The binder covers a mostly helical surface on an acetyltransferase family protein from Eubacteriales. Aromatic and aliphatic side chains form a hydrophobic patch there, bordered by a loop in which leucines lie among acidic residues.

Target sequence: MKFEIKHFSDLTSSEVYSIARVRANVFILEQNILDEEDLDGIDLDAYHVFLKDEDIIAYCRILKPGAAYKDASIGRVLVAKEHRKKGIAEKMMIEAVKFIFEEMNENSITISAQEYVSRLYESIGFVKIGEVYDEVGIPHIKMTLVK

The starting design is a 65-residue minibinder: MSEREKRTREVLKLIFKYLAKQKDLTAEQKYRLFSLPMYAYRTYGKGTEEDIKEIIENFRKEEGV

The predicted pose of the binder on its target:
């Protein structure tokens, strides 16, 4: 299973289309996140992590320190519905964490995780901080991982 | 499904339909063009097929393509 990690400047036009489509399918159409722009402009200076099986079947976005938090961050975590419950998200997050620690030379990561997925992130070493809060109508919890 | 959800789904289908036809755009142009019709729909209610075509035509004109 080979994940690609590309800064936006290294994405092809076809990859941008595929990323926008899979994010819309999951976050807008499936999760009904209608009150925020999914394509928020932060993508232009982010690293995009994805797995292709013809189409993109798993994706997340790595943000540099200062973009969302003082730490590097991971967001927009998704696996296409027909590919779920096969350990893909866990493997992808491990690759993303490795990239942050080893290639970006960062020492800590902060995320805003959908609460129902928090056990997956705990299994990788993330620790919950603070309390559950509502974000776009979905419960979230802030989590951090220190090297 | 609410009427807003139904309308948003239809607008997204139109956006992806017409963006798939735009083969001469750079990655950054494609990204920017993806966001414009959704913003116009959410902010101004511009979600018809004609609205989307007009947004794409104006974008192409501004970009010189």
């Amino acid at each position: 299973m080979k994940f690609e990690i590309k800064h936006f400047s290294d994405l092809t036009s076809s990859e941008v289309y595929s990323i926008a489509r899979v994010r819309a399918n999951v976050f807008i159409l499936e999760q009904n996140i209608l009150d925020e722009e999914d394509l928020d402009g932060i993508d232009l200076d982010a690293y995009h992590v994805f797995l292709k099986d013809e189409d993109i079947i798993a994706y997340c976005r790595i943000l540099k320190p200062g973009a969302a938090y003082k730490d590097a961050s991971i967001g927009r975590v998704l696996v296409a519905k027909e590919h779920r419950k096969k350990g893909i998200a866990e493997k992808m997050m491990i690759e993303a964490v490795k990239f942050i620690f080893e290639e970006m030379n960062e020492n800590s990561i902060t995320i805003s995780a959908q609460e129902y997925v928090s056990r997956l992130y705990e299994s990788i070493g993330f620790v919950k901080i603070g309390e559950v809060y509502d974000e776009v109508g979905i419960p979230h919890i802030k989590m951090t991982l220190v090297k | 499904m609410s009427e807003r959800e139904k309308r948003t789904r239809e607008v997204l289908k139109l956006i992806f339909k017409y963006l798939a036809k735009q083969k001469d755009l750079t990655a950054e142009q494609k990204y920017r063009l993806f966001s414009l019709p959704m913003y116009a729909y959410r902010t101004y209610g511009k979600g018809t097929e004609e609205d989307i075509k007009e947004i794409i035509e104006n974008f192409r004109k501004e970009e010189g393509v």

Its first helix lies across the target from Tyr17 to Leu34, while its second reaches Phe8, Val16 and the acidic loop. All structures and binding outcomes here are computed estimates, and none has been measured.

## Trial 1: Phe16Val and Met38Lys

Binder Phe16, on the first helix, rests against target Tyr17, Ala20, Arg21 and Ala24, while Met38, on the second, grazes target Glu37. Carrying Phe16Val and Met38Lys, the binder is predicted to interact far more weakly than the starting design, which remains the current lead. No reliable bound arrangement emerges. Valine probably cannot cover the ring's footprint, although the lysine may share the blame.

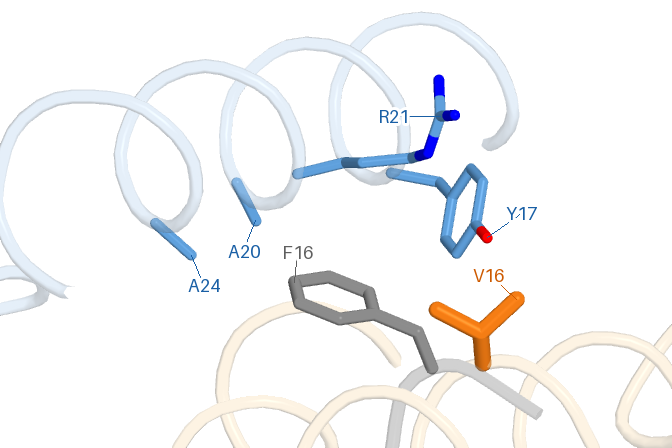
Phe16Val, with the old side chain in gray, the new one in orange, and target Tyr17, Ala20, Arg21 and Ala24 in blue. Each close-up shows one of several predicted models, with close polar atoms joined by dashes; the text goes by what most predictions agree on, which may be fewer bonds.

## Trial 2: Arg4Ile

Early in the first helix, binder Arg4 lies against target Leu34, hydrogen-bonds to its backbone and forms a salt bridge with Asp35. In the Arg4Ile mutant, predicted binding is diminished. Isoleucine only brushes Leu34, and its lack of charge and reach probably explains the loss.

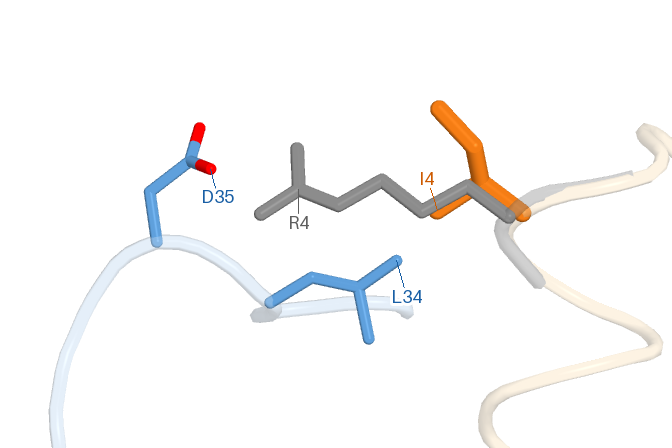
Arg4Ile beside target Leu34 and Asp35.

## Trial 3: Arg7Lys

Binder Arg7, in the first helix, has no persistent contact with the target. The modelling of Arg7Lys suggests probably no real difference in affinity, and the replacement is not kept. Lysine preserves the charge and also stays clear of the target. Elsewhere, binder Ala20 loses touch with target Tyr17 at no evident cost.

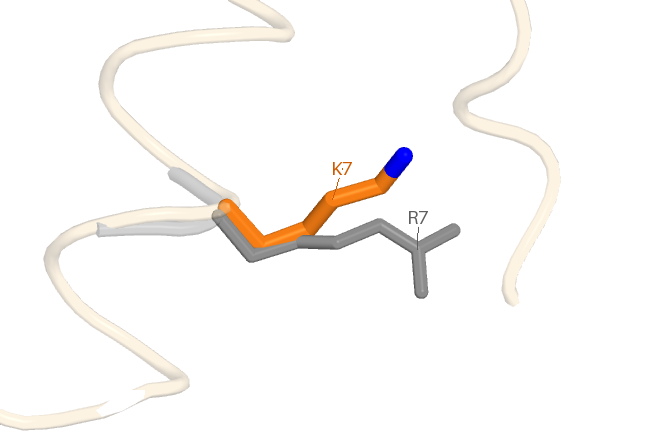
Arg7Lys, with no target residue near enough to draw.

## Trial 4: Leu12Arg

Binder Leu12, midway along the first helix, nestles among target Ala24, Ile28 and Leu29. Leu12Arg underperforms the current lead by a wide computed margin. The binder can no longer be placed with confidence, probably because these nonpolar neighbours cannot repay the cost of stripping water from a charged group.

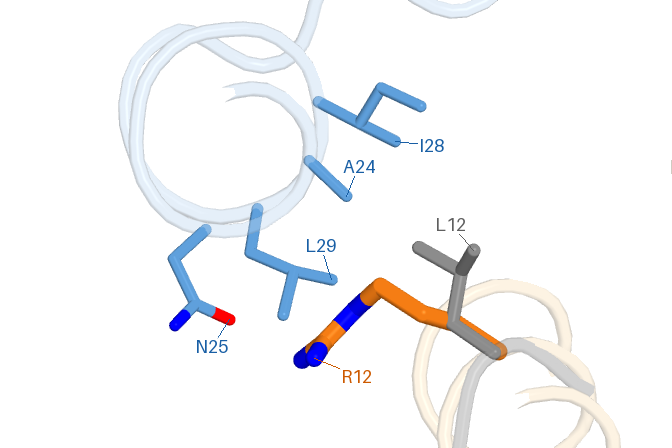
Leu12Arg laid onto the earlier design's pose, beside target Ala24, Asn25, Ile28 and Leu29.

## Trial 5: Thr26Ser and Ala27Trp

Binder Thr26, in the loop between the helices, skims target Ser13, and Ala27, in the second helix, lightly meets target Phe8, Leu11, Thr12, Ser13 and Val16. The sequence containing Thr26Ser and Ala27Trp is predicted to bind far more loosely. Its position on the target becomes uncertain. An indole may be too large for the space around the alanine, but the serine's effect cannot be separated.

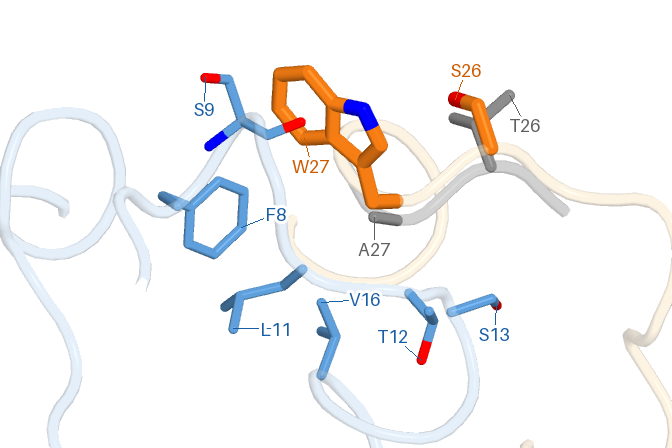
Thr26Ser and Ala27Trp near target Phe8, Leu11, Thr12, Ser13 and Val16.

## Trial 6: Arg42Tyr

From the second helix, binder Arg42 hydrogen-bonds to the backbone of target Leu34, lies along Glu36 and Glu37, and pairs with the charge of Glu37. Carrying Arg42Tyr, the binder forms a weaker modelled interaction than the current lead. Tyrosine leans on Leu34 and Glu37 but makes neither polar link, which suggests that packing alone serves this loop poorly.

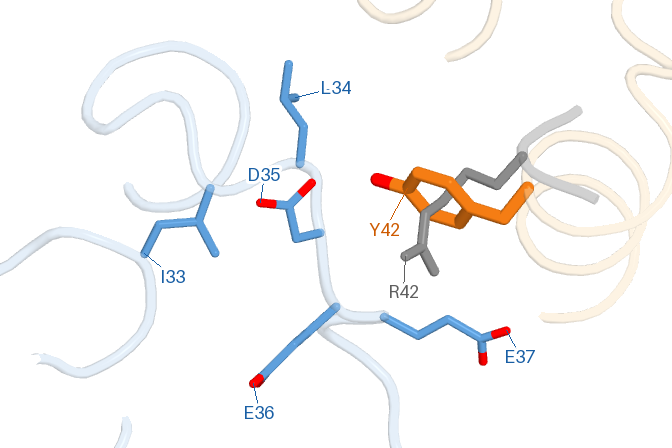
Arg42Tyr beside target Leu34, Asp35, Glu36 and Glu37.

## Trial 7: Glu5Asp

Binder Glu5, in the first helix, rests on target Asn32. In the Glu5Asp mutant, computed binding is greatly diminished. Aspartate hydrogen-bonds to Asn32 and touches target Leu34, but binder Arg4 loses its bond to the Leu34 backbone. The shorter side chain may disturb the fit against the loop, though the contacts hardly explain so large a loss.

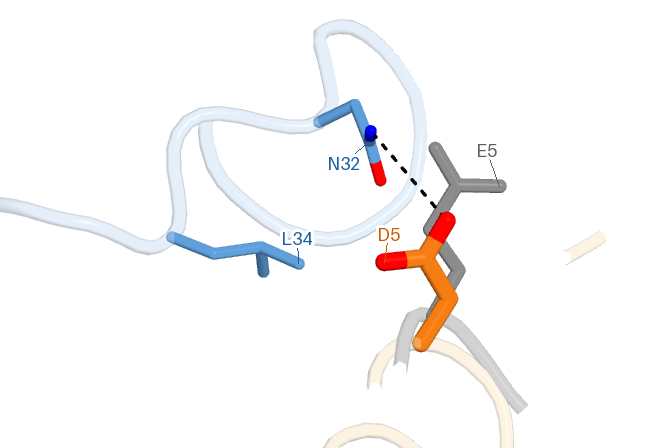
Glu5Asp beside target Asn32 and Leu34.

## Trial 8: Leu19Trp and Lys30Ile

Binder Leu19, in the first helix, contacts target Tyr17, and Lys30, in the second, just reaches target Ser13 and Val16. The likely reading of Leu19Trp with Lys30Ile is no real change in predicted affinity, and neither is retained. Tryptophan stays on Tyr17 and isoleucine settles on Val16, while binder Ala20 parts from Tyr17. The gains and losses may cancel.

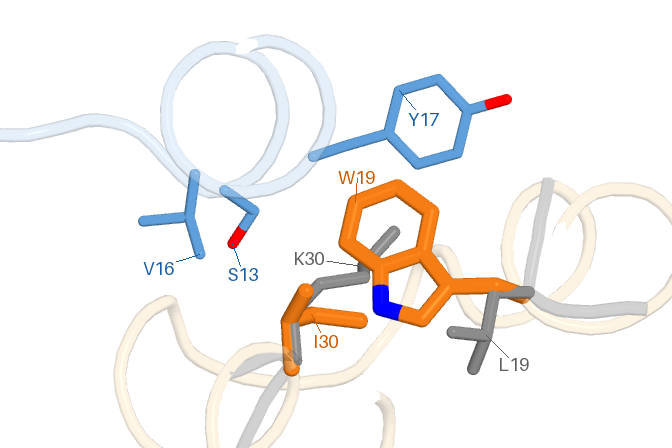
Leu19Trp and Lys30Ile with target Ser13, Val16 and Tyr17.

## Trial 9: Ala20Pro and Arg42Gln

Binder Ala20, late in the first helix, touches target Tyr17, while Arg42 holds the target loop through the Leu34 backbone, Glu36 and Glu37. Together, Ala20Pro and Arg42Gln outperform the current lead in the prediction, and both are carried forward.

Proline remains against Tyr17. Glutamine gives up the salt bridge but keeps the backbone hydrogen bond that tyrosine lacks, so that bond may matter more than the charge. Binder Phe34 also loses contact with target Leu39. These changes do not explain the gain, and neither replacement can be credited alone.

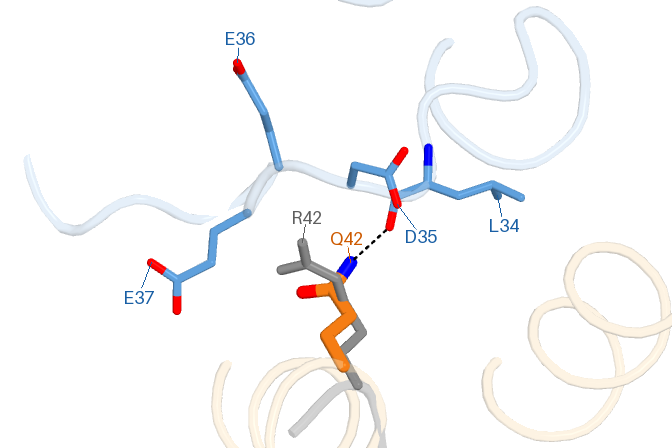
Arg42Gln beside target Leu34, Asp35, Glu36 and Glu37.

## Trial 10: Glu5Asp in a new background

In the current lead, binder Glu5 both touches and hydrogen-bonds to target Asn32. The sequence containing Glu5Asp is expected to bind far more loosely. Aspartate now makes only glancing contact with target Asn32 and Leu34. Since the charge is unchanged, the losses in both backgrounds point to a need for glutamate's length, or perhaps its greater helix propensity.

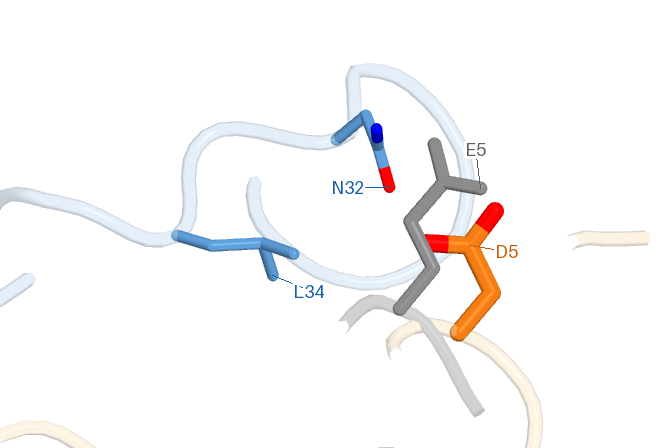
Glu5Asp with target Asn32 and Leu34.

## Trial 11: Leu12Lys

Binder Leu12 still occupies the patch formed by target Ala24, Ile28 and Leu29. Carrying Leu12Lys, the binder has a far weaker predicted interaction than the current lead. As with arginine, no dependable complex results, strengthening the inference that this patch rejects a positive charge.

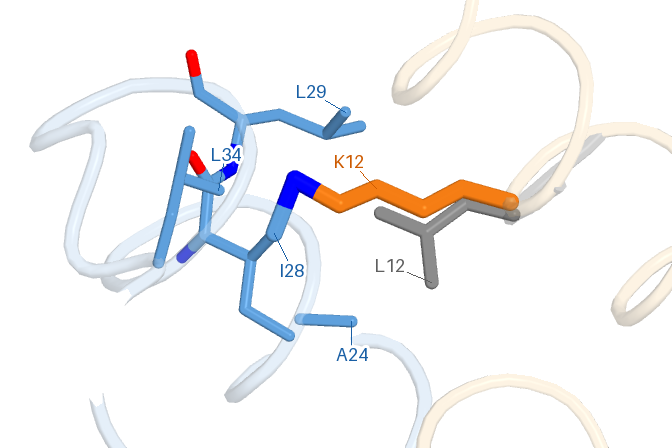
Leu12Lys near target Ala24, Ile28, Leu29 and Leu34.

## Trial 12: Pro37Leu

Binder Pro37 lies within the second helix and makes no lasting target contact. In the Pro37Leu mutant, predicted binding is enhanced, and it becomes the current lead.

Leucine also stays off the target, but other contacts shift. Binder Leu19 meets target Tyr17, binder Phe34 regains target Leu39, and binder Lys30 trades packing against target Ser13 for a hydrogen bond. Binder Phe16 leaves target Ala20 and Ala24. Proline interrupts a helix's backbone hydrogen bonding, so its removal plausibly helps indirectly, by changing how the helix presents its side chains.

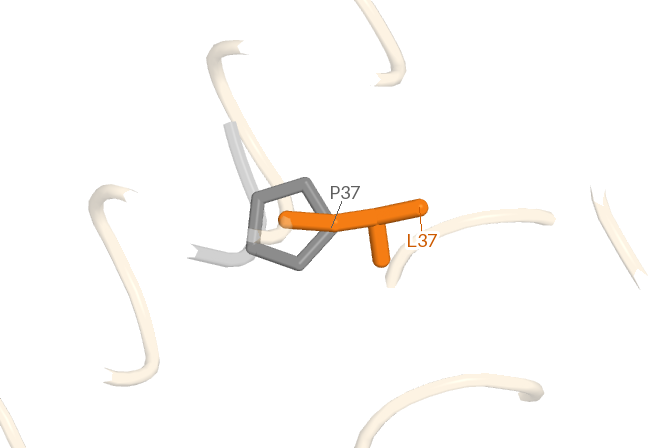
Pro37Leu, with no target residue close enough to show.

## Trial 13: Arg4His and Tyr31His

Binder Arg4 grips target Leu34 and Asp35. Binder Tyr31, on the second helix, sits among target Phe8, Val16, Leu39 and Leu44, hydrogen-bonding to Asp43 and the backbone of Asp40 and Gly41. For Arg4His with Tyr31His, the computed verdict is probably a large loss in affinity. No convincing binding geometry remains. Histidine is shorter than either residue and mostly uncharged, so either site, or both, may suffer.

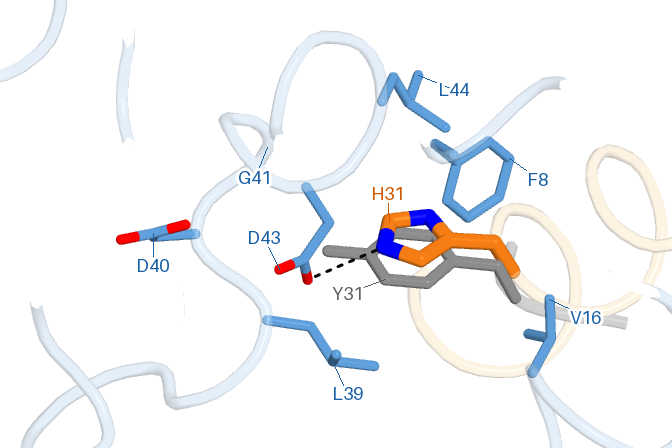
Tyr31His among target Phe8, Val16, Leu39, Asp40, Gly41, Asp43 and Leu44.

## Trial 14: Lys30Met

Binder Lys30 now hydrogen-bonds to target Ser13. Lys30Met outperforms the current lead in modelled binding and is carried forward. Methionine gives up that bond to lie against target Val16 and Tyr17. In addition, binder Phe16 gains a backbone hydrogen bond to Tyr17, and binder Phe34 reaches target Arg21. A flexible nonpolar chain probably gains more by covering this hydrophobic surface than lysine gains from a bond for which water competes.

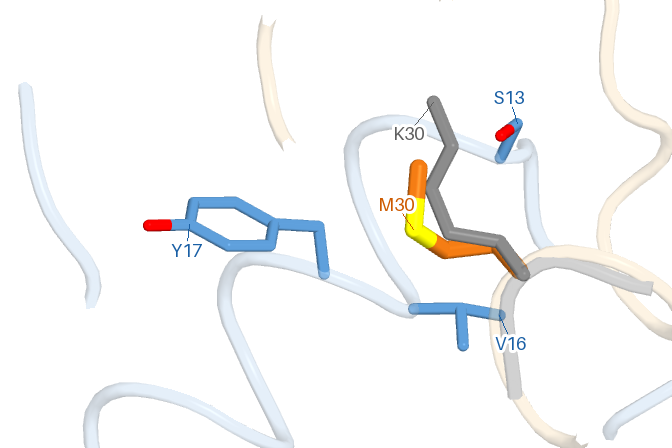
Lys30Met beside target Ser13, Val16 and Tyr17.

## Trial 15: Tyr39Arg

Binder Tyr39, on the second helix, only grazes target Glu37. The sequence containing Tyr39Arg is predicted to bind about as tightly as the current lead and is not adopted. Arginine forms a salt bridge with Glu37, while the backbone bond from binder Phe16 to target Tyr17 disappears. The new ion pair may do little more than repay its desolvation.

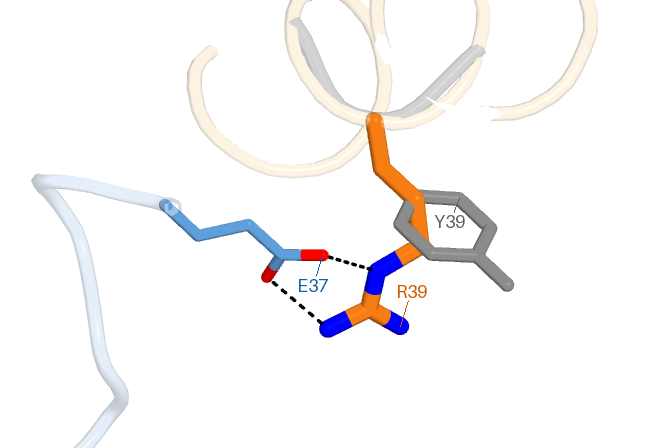
Tyr39Arg beside target Glu37.

## Trial 16: Arg4Lys

Binder Arg4 retains its packing and backbone hydrogen bond at target Leu34 and its salt bridge with Asp35. Carrying Arg4Lys, the binder roughly matches the computed interaction of the current lead, which stays in place. Lysine keeps the packing and salt bridge, though the Leu34 bond lapses, as does that between binder Phe16 and target Tyr17. Set beside isoleucine, this suggests that a long, positive side chain is what counts.

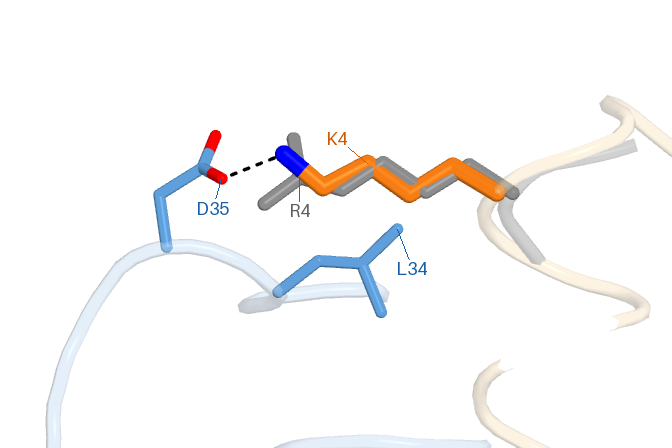
Arg4Lys beside target Leu34 and Asp35.

## Trial 17: Phe16Tyr and Met30Leu

The ring of binder Phe16 now rests on target Arg21 and Asn25, and binder Met30 covers target Val16 and Tyr17. In the mutant with Phe16Tyr and Met30Leu, predicted binding is preserved, and the current lead is unchanged. Tyrosine adds a hydrogen bond to Asn25, and leucine meets target Ser13 and Tyr17. Binder Ala27, Ser35 and Tyr39 gain contacts, but binder Leu12 loses target Ile28. Conserving aromatic and nonpolar character seems to allow an equivalent fit.

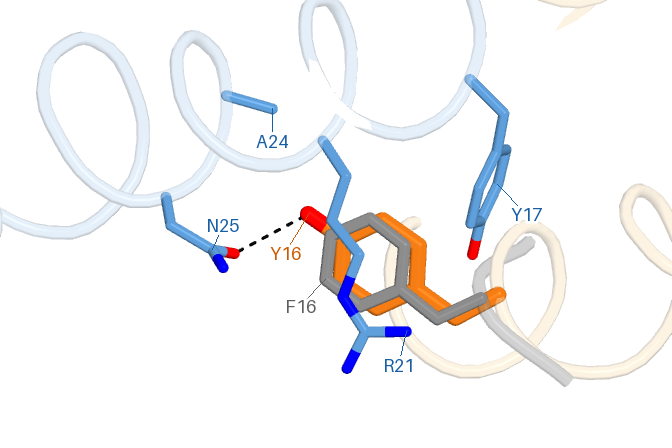
Phe16Tyr with target Tyr17, Arg21, Ala24 and Asn25.

## Trial 18: Tyr31Met and Ser35Ile

Binder Tyr31 combines hydrophobic packing with hydrogen bonds to target Asp40, Gly41 and Asp43, while Ser35, a turn along the helix, touches target Leu39. The prediction for Tyr31Met with Ser35Ile reads as a probable loss in affinity. Methionine keeps most of the packing but none of those bonds, and isoleucine stays on Leu39. Binder Phe16 and Phe34 also shed contacts. The missing hydroxyl is a plausible cause, although isoleucine may contribute.

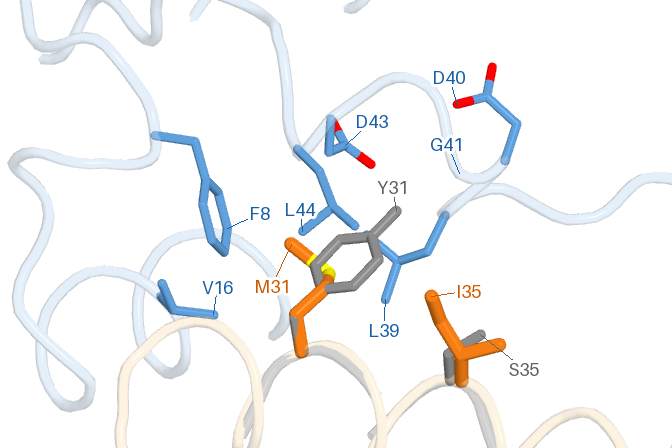
Tyr31Met and Ser35Ile among target Phe8, Val16, Leu39, Asp40, Gly41, Asp43 and Leu44.

## Trial 19: Glu28Asp

Binder Glu28, early in the second helix, lies at the fringe of target Phe8 and Leu44. Glu28Asp stands about level with the current lead in predicted binding and is not kept. Aspartate makes the same faint contacts, so length appears to matter little here.

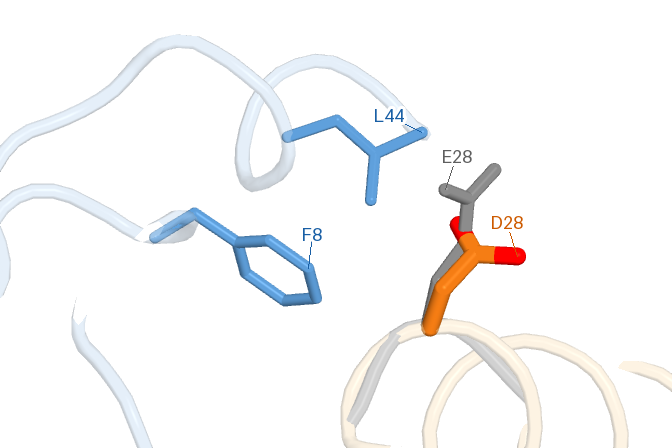
Glu28Asp near target Phe8 and Leu44.

## The final design and the target's preferences

The best design is that of trial 14, combining Ala20Pro, Lys30Met, Pro37Leu and Arg42Gln. Its interface is confidently modelled, and it is predicted to bind far better than the starting design.

Final sequence: MSEREKRTREVLKLIFKYLPKQKDLTAEQMYRLFSLLMYAYQTYGKGTEEDIKEIIENFRKEEGV

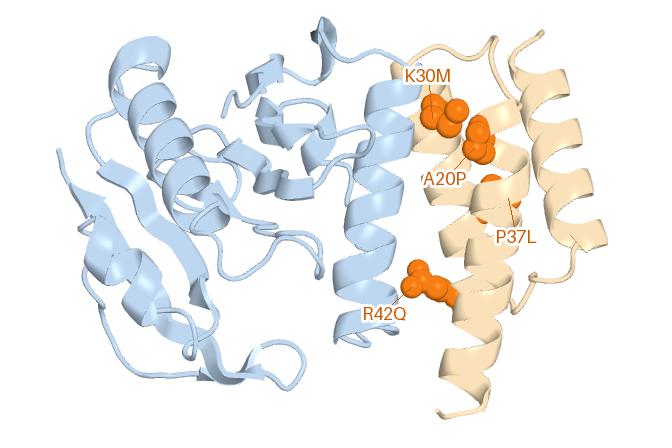
The final complex, with the target in pale blue, the binder in pale orange and the side chains that differ from the start as orange spheres.

The predictions favor a binder that covers the target's helical patch with nonpolar side chains: leucine at binder position 12, an aromatic ring at 16, and methionine or perhaps leucine at 30, supported by Phe34. Tyrosine at 31 appears to suit a site that offers both packing and hydrogen bonds, though the evidence for positions 16 and 31 comes from paired replacements.

Along the acidic loop, they favor arginine or lysine at binder position 4, glutamate at 5, and a side chain at 42, such as glutamine, that can hydrogen-bond to the target backbone. Away from the interface, leucine is preferred to proline at 37. They argue against positive charge at 12, aspartate at 5, isoleucine at 4, tyrosine at 42 and, less certainly, a bulky residue at 27. An added salt bridge or hydrogen bond does not by itself improve predicted binding.